User: How can a small helical binder grip a surface where exposed aromatic and aliphatic side chains lie among charged ones? The target is a C-type lectin domain-containing protein from Chrysomelinae.

Target: MVFKIALLCFYIFHVGSGYAVPEAESGNDLAAPELPLYYFDSSAYYFQKFFRATQQQGELFCKNLNMELVDVQSKRENDYLFDTIASLVDYVNTDFWTSGVQSGDIWYWTSTGQPFSYTNWGSSKGSGNCLNISYDSSVNSMSWDKSDCTETKYVICEGEGHPVTTTTTTTTTTTLEPPTSPDAF

Starting minibinder: MSKKSEKDSKKFQKKLRKFAKENKFKDMKELAEKFRKFFEKNKDKIVFSPEFVKEFIEIIIKYKKKLKQ

A model of the two together, with the target as the first chain:
């Protein structure tokens, strides 16, 4: 993730001490503290569940927030997204666009320019050149599907989050999710 | 952006502001349900522009702050 790595380095140099003010999410130096973001490792995520968009429109939406369509680099990240989506969605089928696209036989993330290394394809994946996350609340499961890029779906944006500090001095023990994430939507 | 596209963008943003202003929301769940219906009804009229994104996000932040209790 070249874009994320560059932003992380900037954060580390700018903070200097490797530790920012010990506040829940309100101390985010790069994003407005009122934006309903979720955090994992060095990333911030916005789950847009209000309007459906084509994959290209989703990309434009995220870029206008200085973010990208989400890319999923590991099982840990995939599990975090699953848990978060499960906490946010109260209807049967919810699909979210990612930055995953296919060219020929190669799938790659447009957000990073890198081919897939981790995958979570569903057993009955569809057809098309764009990757969406598919969540089914009736069985509480999540997988990756292929879809036509012109279909309209919700969107997950990913951008820089708080830098991971080398030591934590907060009164809260570390968790995978910010302890004060207020966004039920 | 062409003059027609800019005009369509301003028209949709007016409609979005009017919808947000005329509706009452008890909590964020109801807000989400009503906004989803509004966007579905108007799906062919949405103009995806920086102005739309800014205004939509400002609306969400406003109501999240107002309704979180």
């Amino acid at each position: 993730m070249v874009f994320k790595i560059a932003l992380l380095c900037f954060y580390i140099f700018h903070v200097g001490s490797g530790y920012a003010v010990p506040e829940a999410e309100s101390g985010n130096d790069l994003a407005a503290p009122e934006l309903p973001l979720y955090y994992f490792d060095s990333s911030a995520y916005y789950f847009q569940k209000f309007f459906r968009a084509t994959q290209q429109q989703g990309e434009l939406f995220c870029k206008n927030l200085n973010m990208e369509l989400v890319d999923v680099q590991s099982k840990r990240e995939n599990d975090y997204l699953f848990d978060t989506i499960a906490s946010l969605v109260d209807y049967v089928n919810t699909d979210f666009w990612t930055s995953g696209v296919q060219s020929g036989d190669i799938w790659y993330w447009t957000s990073t320019g890198q081919p897939f290394s981790y995958t979570n394809w569903g057993s009955s994946k569809g057809s098309g050149n764009c990757l969406n996350i598919s969540y089914d609340s009736s069985v509480n499961s999540m997988s990756w599907d292929k879809s036509d890029c012109t279909e309209t779906k919700y969107v997950i944006c990913e951008g820089e989050g708080h830098p991971v500090t080398t030591t934590t001095t907060t009164t809260t023990t570390t968790t995978l999710e910010p302890p004060t994430s207020p966004d039920a939507f | 952006m062409s003059k027609k596209s800019e005009k369509d963008s301003k028209k949709f943003q007016k409609k979005l502001r009017k919808f947000a202003k005329e509706n009452k929301f008890k909590d964020m769940k109801e807000l989400a349900e009503k906004f989803r219906k509004f966007f579905e009804k108007n799906k062919d009229k949405i103009v995806f522009s920086p102005e739309f994104v800014k205004e939509f996000i400002e609306i969400i932040i406003k109501y999240k702050k107002k309704l979180k209790q």

Expert: It has to cover the nonpolar groups while accommodating the charges. Initially, binder helices 2 and 3 and the loop between them surround target Phe50 and Phe51, with helix 3 extending past target Phe61 to Glu34. All structures and binding outcomes here are computed, and none is measured.

User: What does P50N/E55D/I61S/K62F do?

Expert: Predicted affinity is higher, so this becomes the parent. Binder Asn50 hydrogen-bonds to target Asn64, where proline only packed. Ser61 gives up isoleucine's contact with target Leu35 but bonds to the Glu34 backbone. The new hydrogen bonds may help, though the binder also shifts and no replacement is isolated.

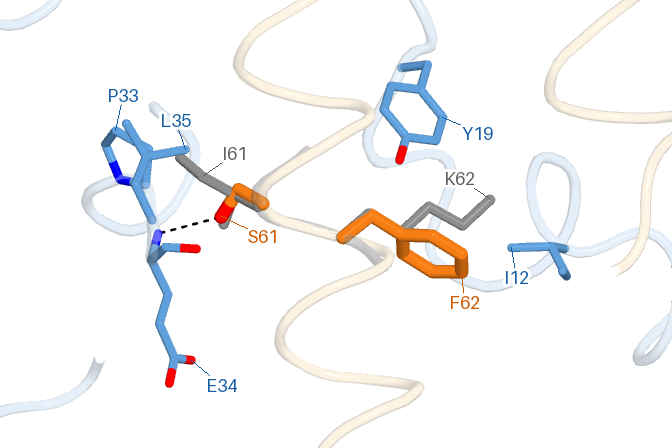
I61S and K62F near target Tyr19, Glu34 and Leu35, with old side chains gray, new ones orange and target residues blue. Throughout, dashed lines are the polar contacts of just the one model drawn; the text goes by what most predictions agree on, which may be fewer bonds.

User: And F62L?

Expert: It ranks far worse, and the parent stays. Neither side chain touches the target consistently, so the contacts do not explain the loss.

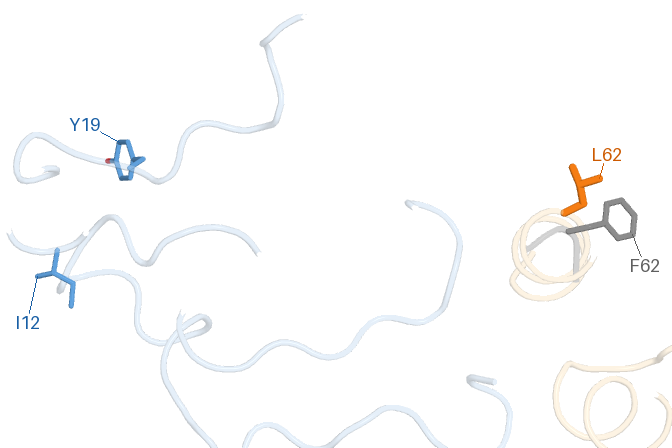
F62L with target Ile12 and Tyr19.

User: What about I59S?

Expert: It is predicted to impair binding severely. Position 59 has no lasting target contact in either form, but binder Ile57 loses target Phe61 and Asn64. Ile59 may help hold helix 3 in place.

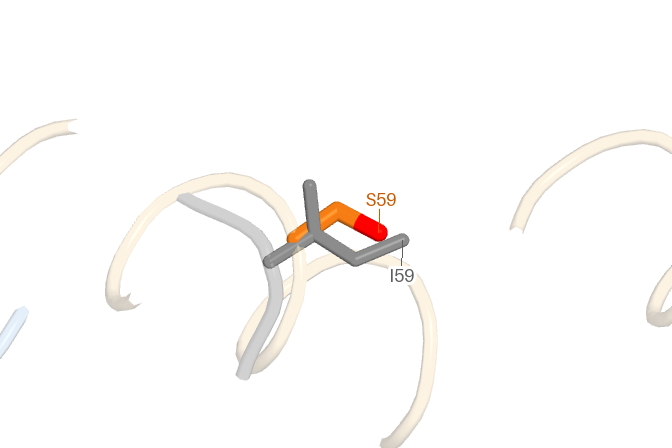
I59S, with no target residue close enough to draw.

User: How does A32E fare?

Expert: It is predicted to stabilize the complex and is carried forward. Like alanine, binder Glu32 lies against target Phe50, but it also forms a salt bridge with target Lys49. Adding a complementary charge while keeping the packing probably explains the gain.

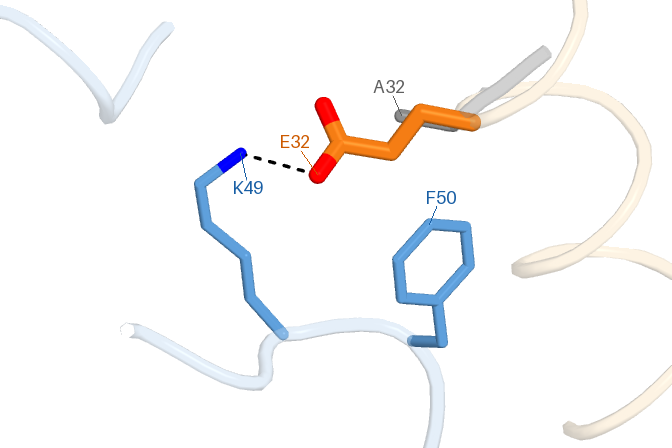
A32E beside target Lys49 and Phe50.

User: What happens with I60V?

Expert: It is predicted to be neutral, so Ile60 stays. The smaller valine still reaches target Leu35 and Phe50, apparently covering this nonpolar patch well enough.

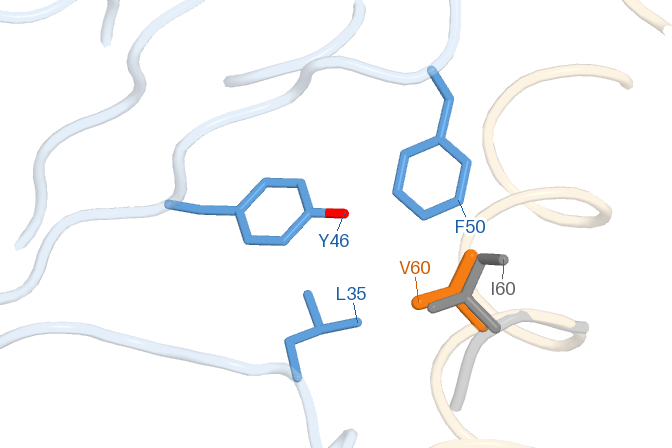
I60V among target Leu35, Tyr46 and Phe50.

User: And R36G/F39L/F48L/I60E?

Expert: Predicted affinity is much lower. Binder Gly36 loses arginine's hydrogen bond to the target Lys49 backbone, while Leu39 loses target Phe50 and Leu48 loses target Ala53. Glu60 bonds to target Tyr46 but puts a charge against Phe50. Any of these could contribute.

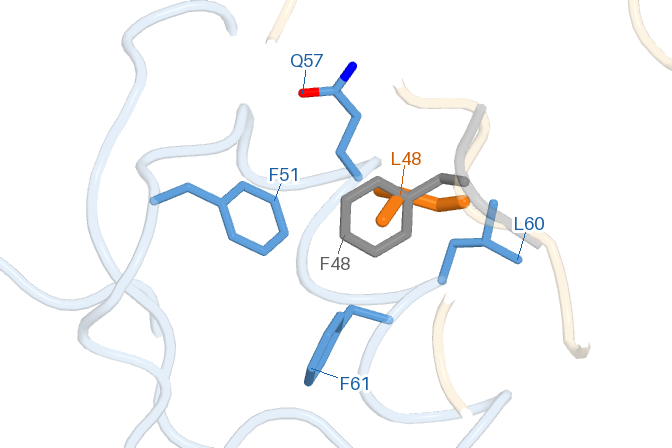
F48L near target Phe51, Gln57, Leu60 and Phe61.

User: What about K29R/E32D/K54P?

Expert: The set is predicted to be strongly deleterious. Binder Arg29 and Asp32 keep the salt bridges to target Asp90 and Lys49, but the hydrogen bonds from binder Arg36 and Asn50 disappear. Proline may distort helix 3, although its effect is not isolated.

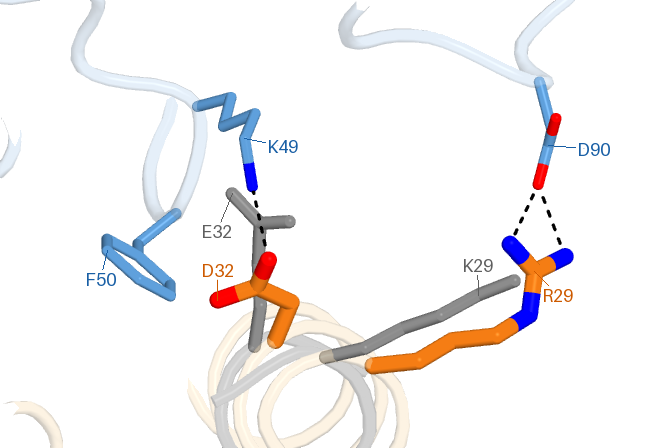
E32D and K29R with target Lys49, Phe50 and Asp90.

User: How does K29R/E33D/S49P compare?

Expert: It ranks worse. Binder Arg29 still pairs with target Asp90, position 33 remains out of contact, and Pro49 grazes target Leu60 as serine did. The binder moves and picks up target Tyr19, but the contacts offer no clear cause for the decline.

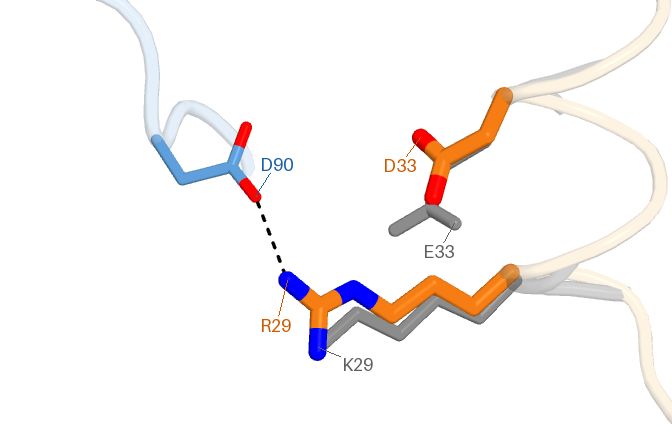
K29R and E33D with target Asp90.

User: What does F48A do?

Expert: It is predicted to destabilize the complex greatly. Phe48, in the binder's loop, rests on target Phe51, Ala53 and Gln57, whereas alanine reaches only Gln57. Removing the ring probably leaves nonpolar surface uncovered.

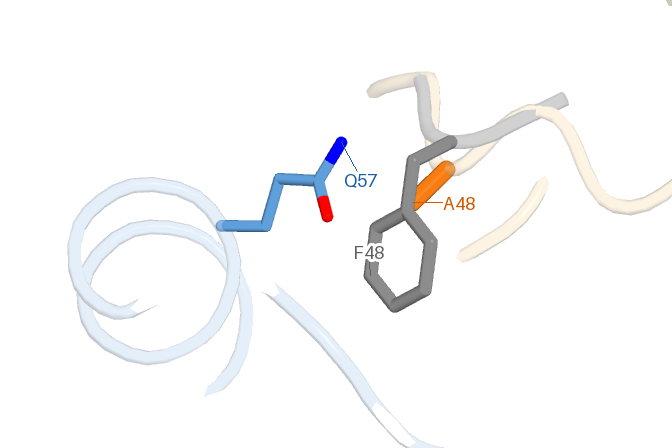
F48A beside target Gln57.

User: And K29S?

Expert: Predicted affinity is essentially unchanged, and Lys29 is retained. Serine loses the salt bridge to target Asp90, so that pair seems to add little, as is common for charges exposed to water.

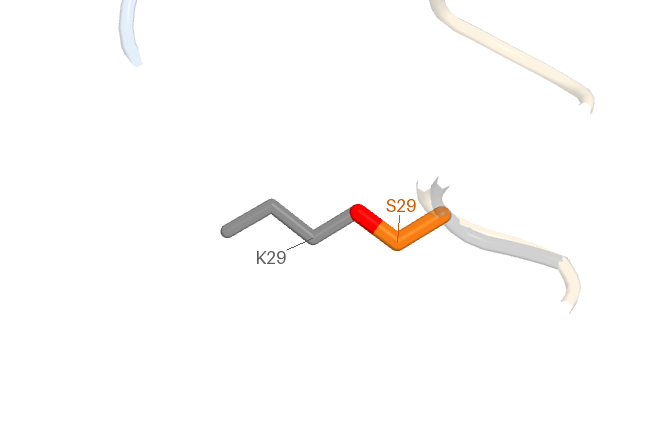
K29S, with no target residue within drawing range.

User: What about R36K/F39H/E40A/V53A?

Expert: It ranks far below the parent. Binder Lys36 preserves the bond to the target Lys49 backbone, and Ala53 still meets target Phe61 and Asn64. However, the more polar His39 loses target Phe50, as does binder Leu31. Poorer coverage of that ring is a plausible cause.

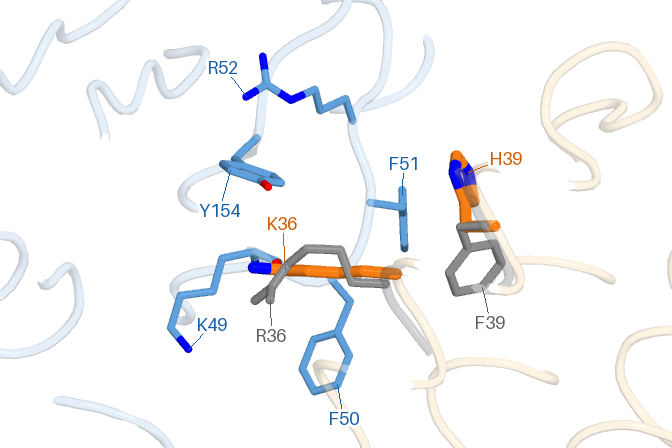
R36K and F39H near target Lys49, Phe50, Phe51 and Arg52.

User: How about F48Y?

Expert: It is predicted to be neutral and is not adopted. Tyrosine keeps phenylalanine's packing and adds a hydrogen bond to the target Arg52 backbone. Given the alanine result, the ring appears to be what matters.

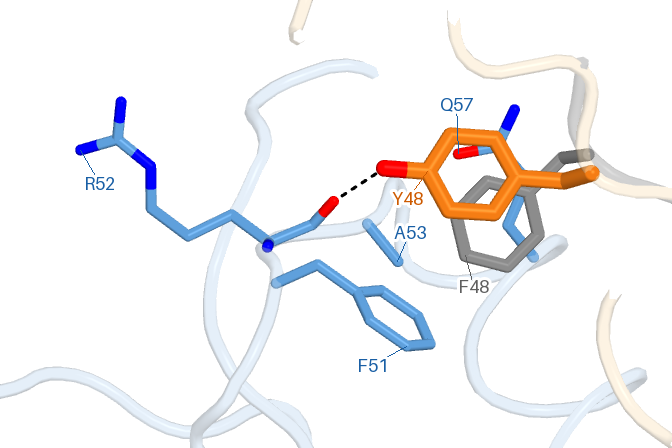
F48Y with target Phe51, Arg52, Ala53 and Gln57.

User: And R36Y/F52L/F56M?

Expert: Predicted affinity is lower. Binder Tyr36 trades the bond to target Lys49 for bonds to Phe50 and Arg52. On helix 3, Leu52 loses target Phe51, and Met56 keeps Phe51 but loses Phe50 and Phe61. The lost aromatic packing may outweigh the new bonds.

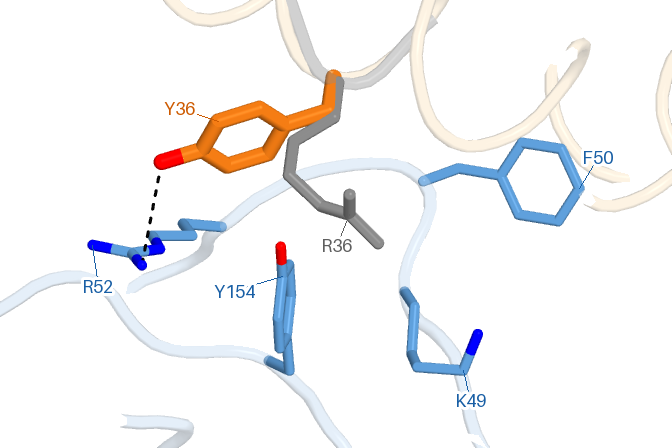
R36Y among target Lys49, Phe50, Arg52 and Tyr154.

User: What does F39Q/F48Q/K64Y/K65H give?

Expert: It is predicted to impair binding greatly. Binder Gln39 loses target Phe50, and Gln48 loses target Phe51 and Ala53. Hydrogen bonds form from Gln39 to the target Arg52 backbone and from His65 to target Glu34, but seem a poor exchange for the rings. Tyr64 keeps lysine's partners.

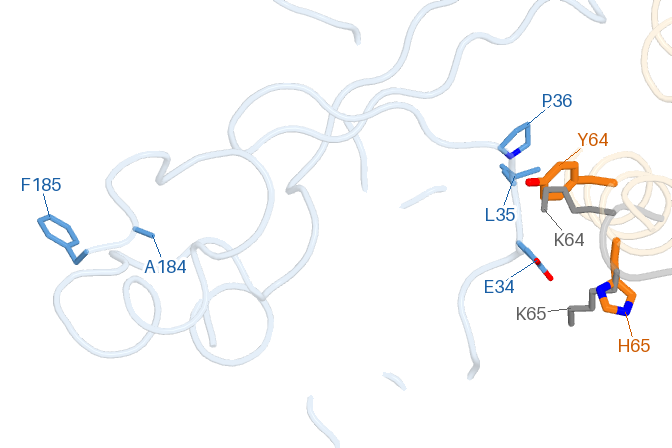
K64Y and K65H near target Glu34, Leu35 and Pro36.

User: What about V53T/I57K/K64H?

Expert: The combination is predicted to be beneficial and becomes the parent. Binder Thr53 adds target Leu65 to valine's contacts. Lys57 lies along target Leu35 and Leu65, giving up Pro33, Phe61 and Asn64, while His64 keeps only target Pro36. Binder Phe52 now reaches target Phe61, and Phe56 reaches Tyr46. Better seating of these rings may explain the gain, but no single replacement can be credited.

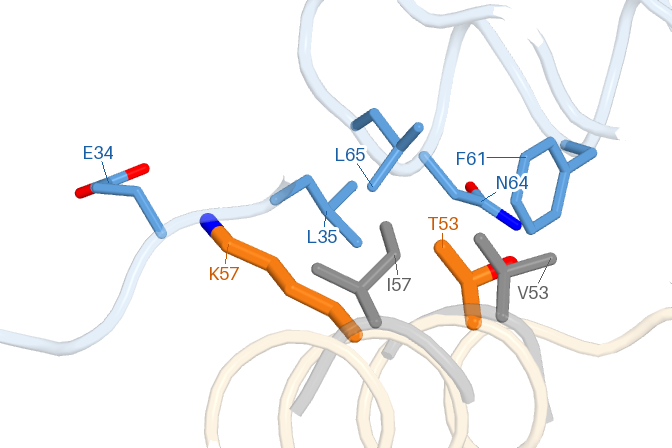
I57K and V53T near target Leu35, Phe61, Asn64 and Leu65.

User: And A20V/F35Q/F62M/K65R?

Expert: It ranks worse. In this parent, binder Ala20 and Phe62 touch target Tyr19, and their replacements do not. Arg65 loses lysine's salt bridge to target Asp29, and Gln35 sets a polar group against target Phe50. The cost may be shared.

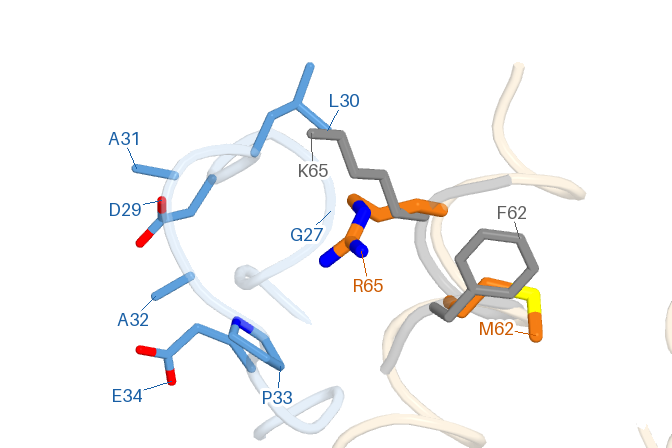
K65R and F62M with target Asp29, Pro33 and Glu34.

User: How does E32D/I46Y/I59L/I60V fare?

Expert: Predicted affinity drops sharply. Binder Asp32 and Val60 keep their partners, and Tyr46 rests more fully on target Phe51 than isoleucine did. Leu59 loses target Tyr19, and binder Lys65 loses target Asp29. Val60 was tolerated in an earlier parent, which casts suspicion on the other replacements.

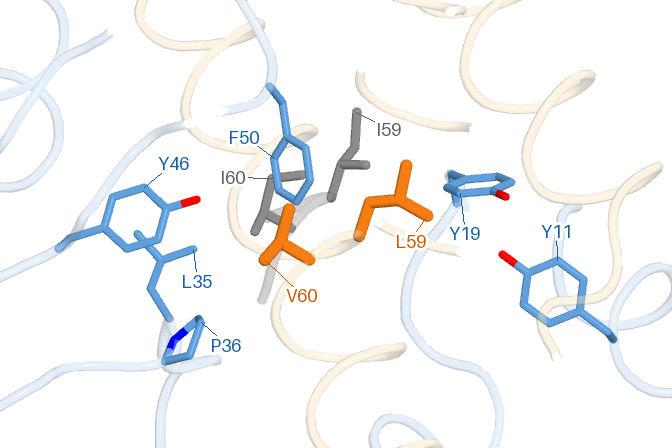
I60V and I59L with target Tyr19, Leu35 and Phe50.

User: What about F39Y/Y63P/K65M?

Expert: It is predicted to be highly deleterious. Binder Tyr39 bonds to the target Arg52 backbone but loses Phe50. Pro63 loses target Tyr19 and may bend helix 3, while uncharged Met65 cannot pair with target Asp29.

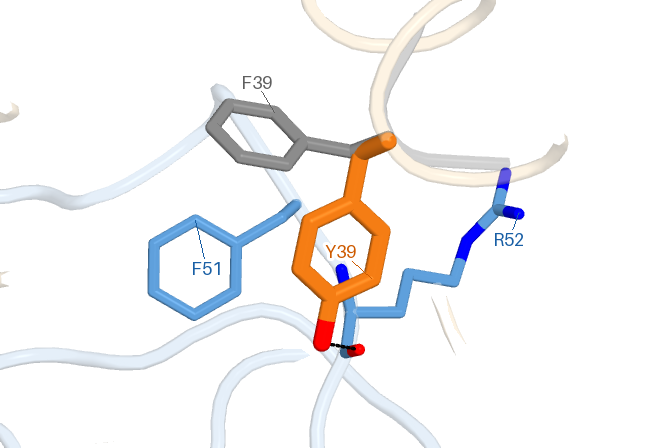
F39Y beside target Phe51 and Arg52.

User: Which design is best overall, and what does this target want?

Expert: The best carries P50N/E55D/I61S/K62F, A32E and V53T/I57K/K64H. It ranks far better than the start, with a confidently predicted interface.

Final sequence: MSKKSEKDSKKFQKKLRKFAKENKFKDMKELEEKFRKFFEKNKDKIVFSNEFTKDFKEIISFYHKKLKQ

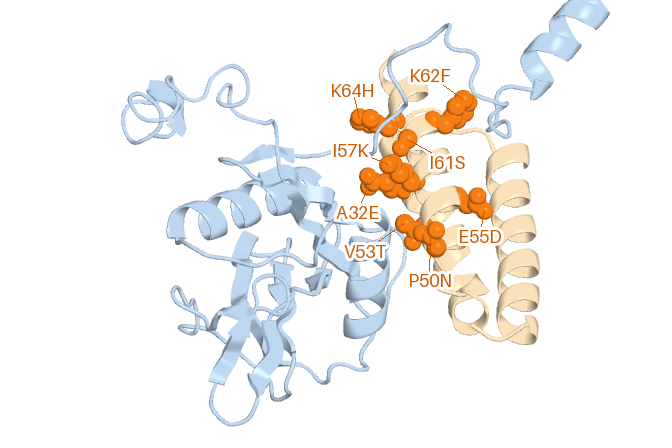
The whole final complex, with the target pale blue, the binder pale orange and side chains that differ from the start as orange spheres.

The predictions favor aromatic coverage of target Phe50, Phe51 and Phe61 by binder Phe35, Phe39, Phe48, Phe52 and Phe56. The evidence is clearest at position 48, where phenylalanine or tyrosine serves. The others change only in combinations. Position 60 takes isoleucine or valine against target Leu35 and Phe50.

Around this core, the predictions favor binder Glu32 opposite target Lys49. The best design also has Arg36 and Ser61 bonding to the target backbone, polar residues at 50 and 53 beside target Asn64, and Lys65 facing target Asp29. The charge at binder position 29 appears dispensable.

Binder Ile59 and Phe62, which end up against target Tyr19, are best preserved, since serine and leucine respectively rank far worse. The predictions also discourage sets that put proline within helix 3 or trade aromatic packing for extra hydrogen bonds.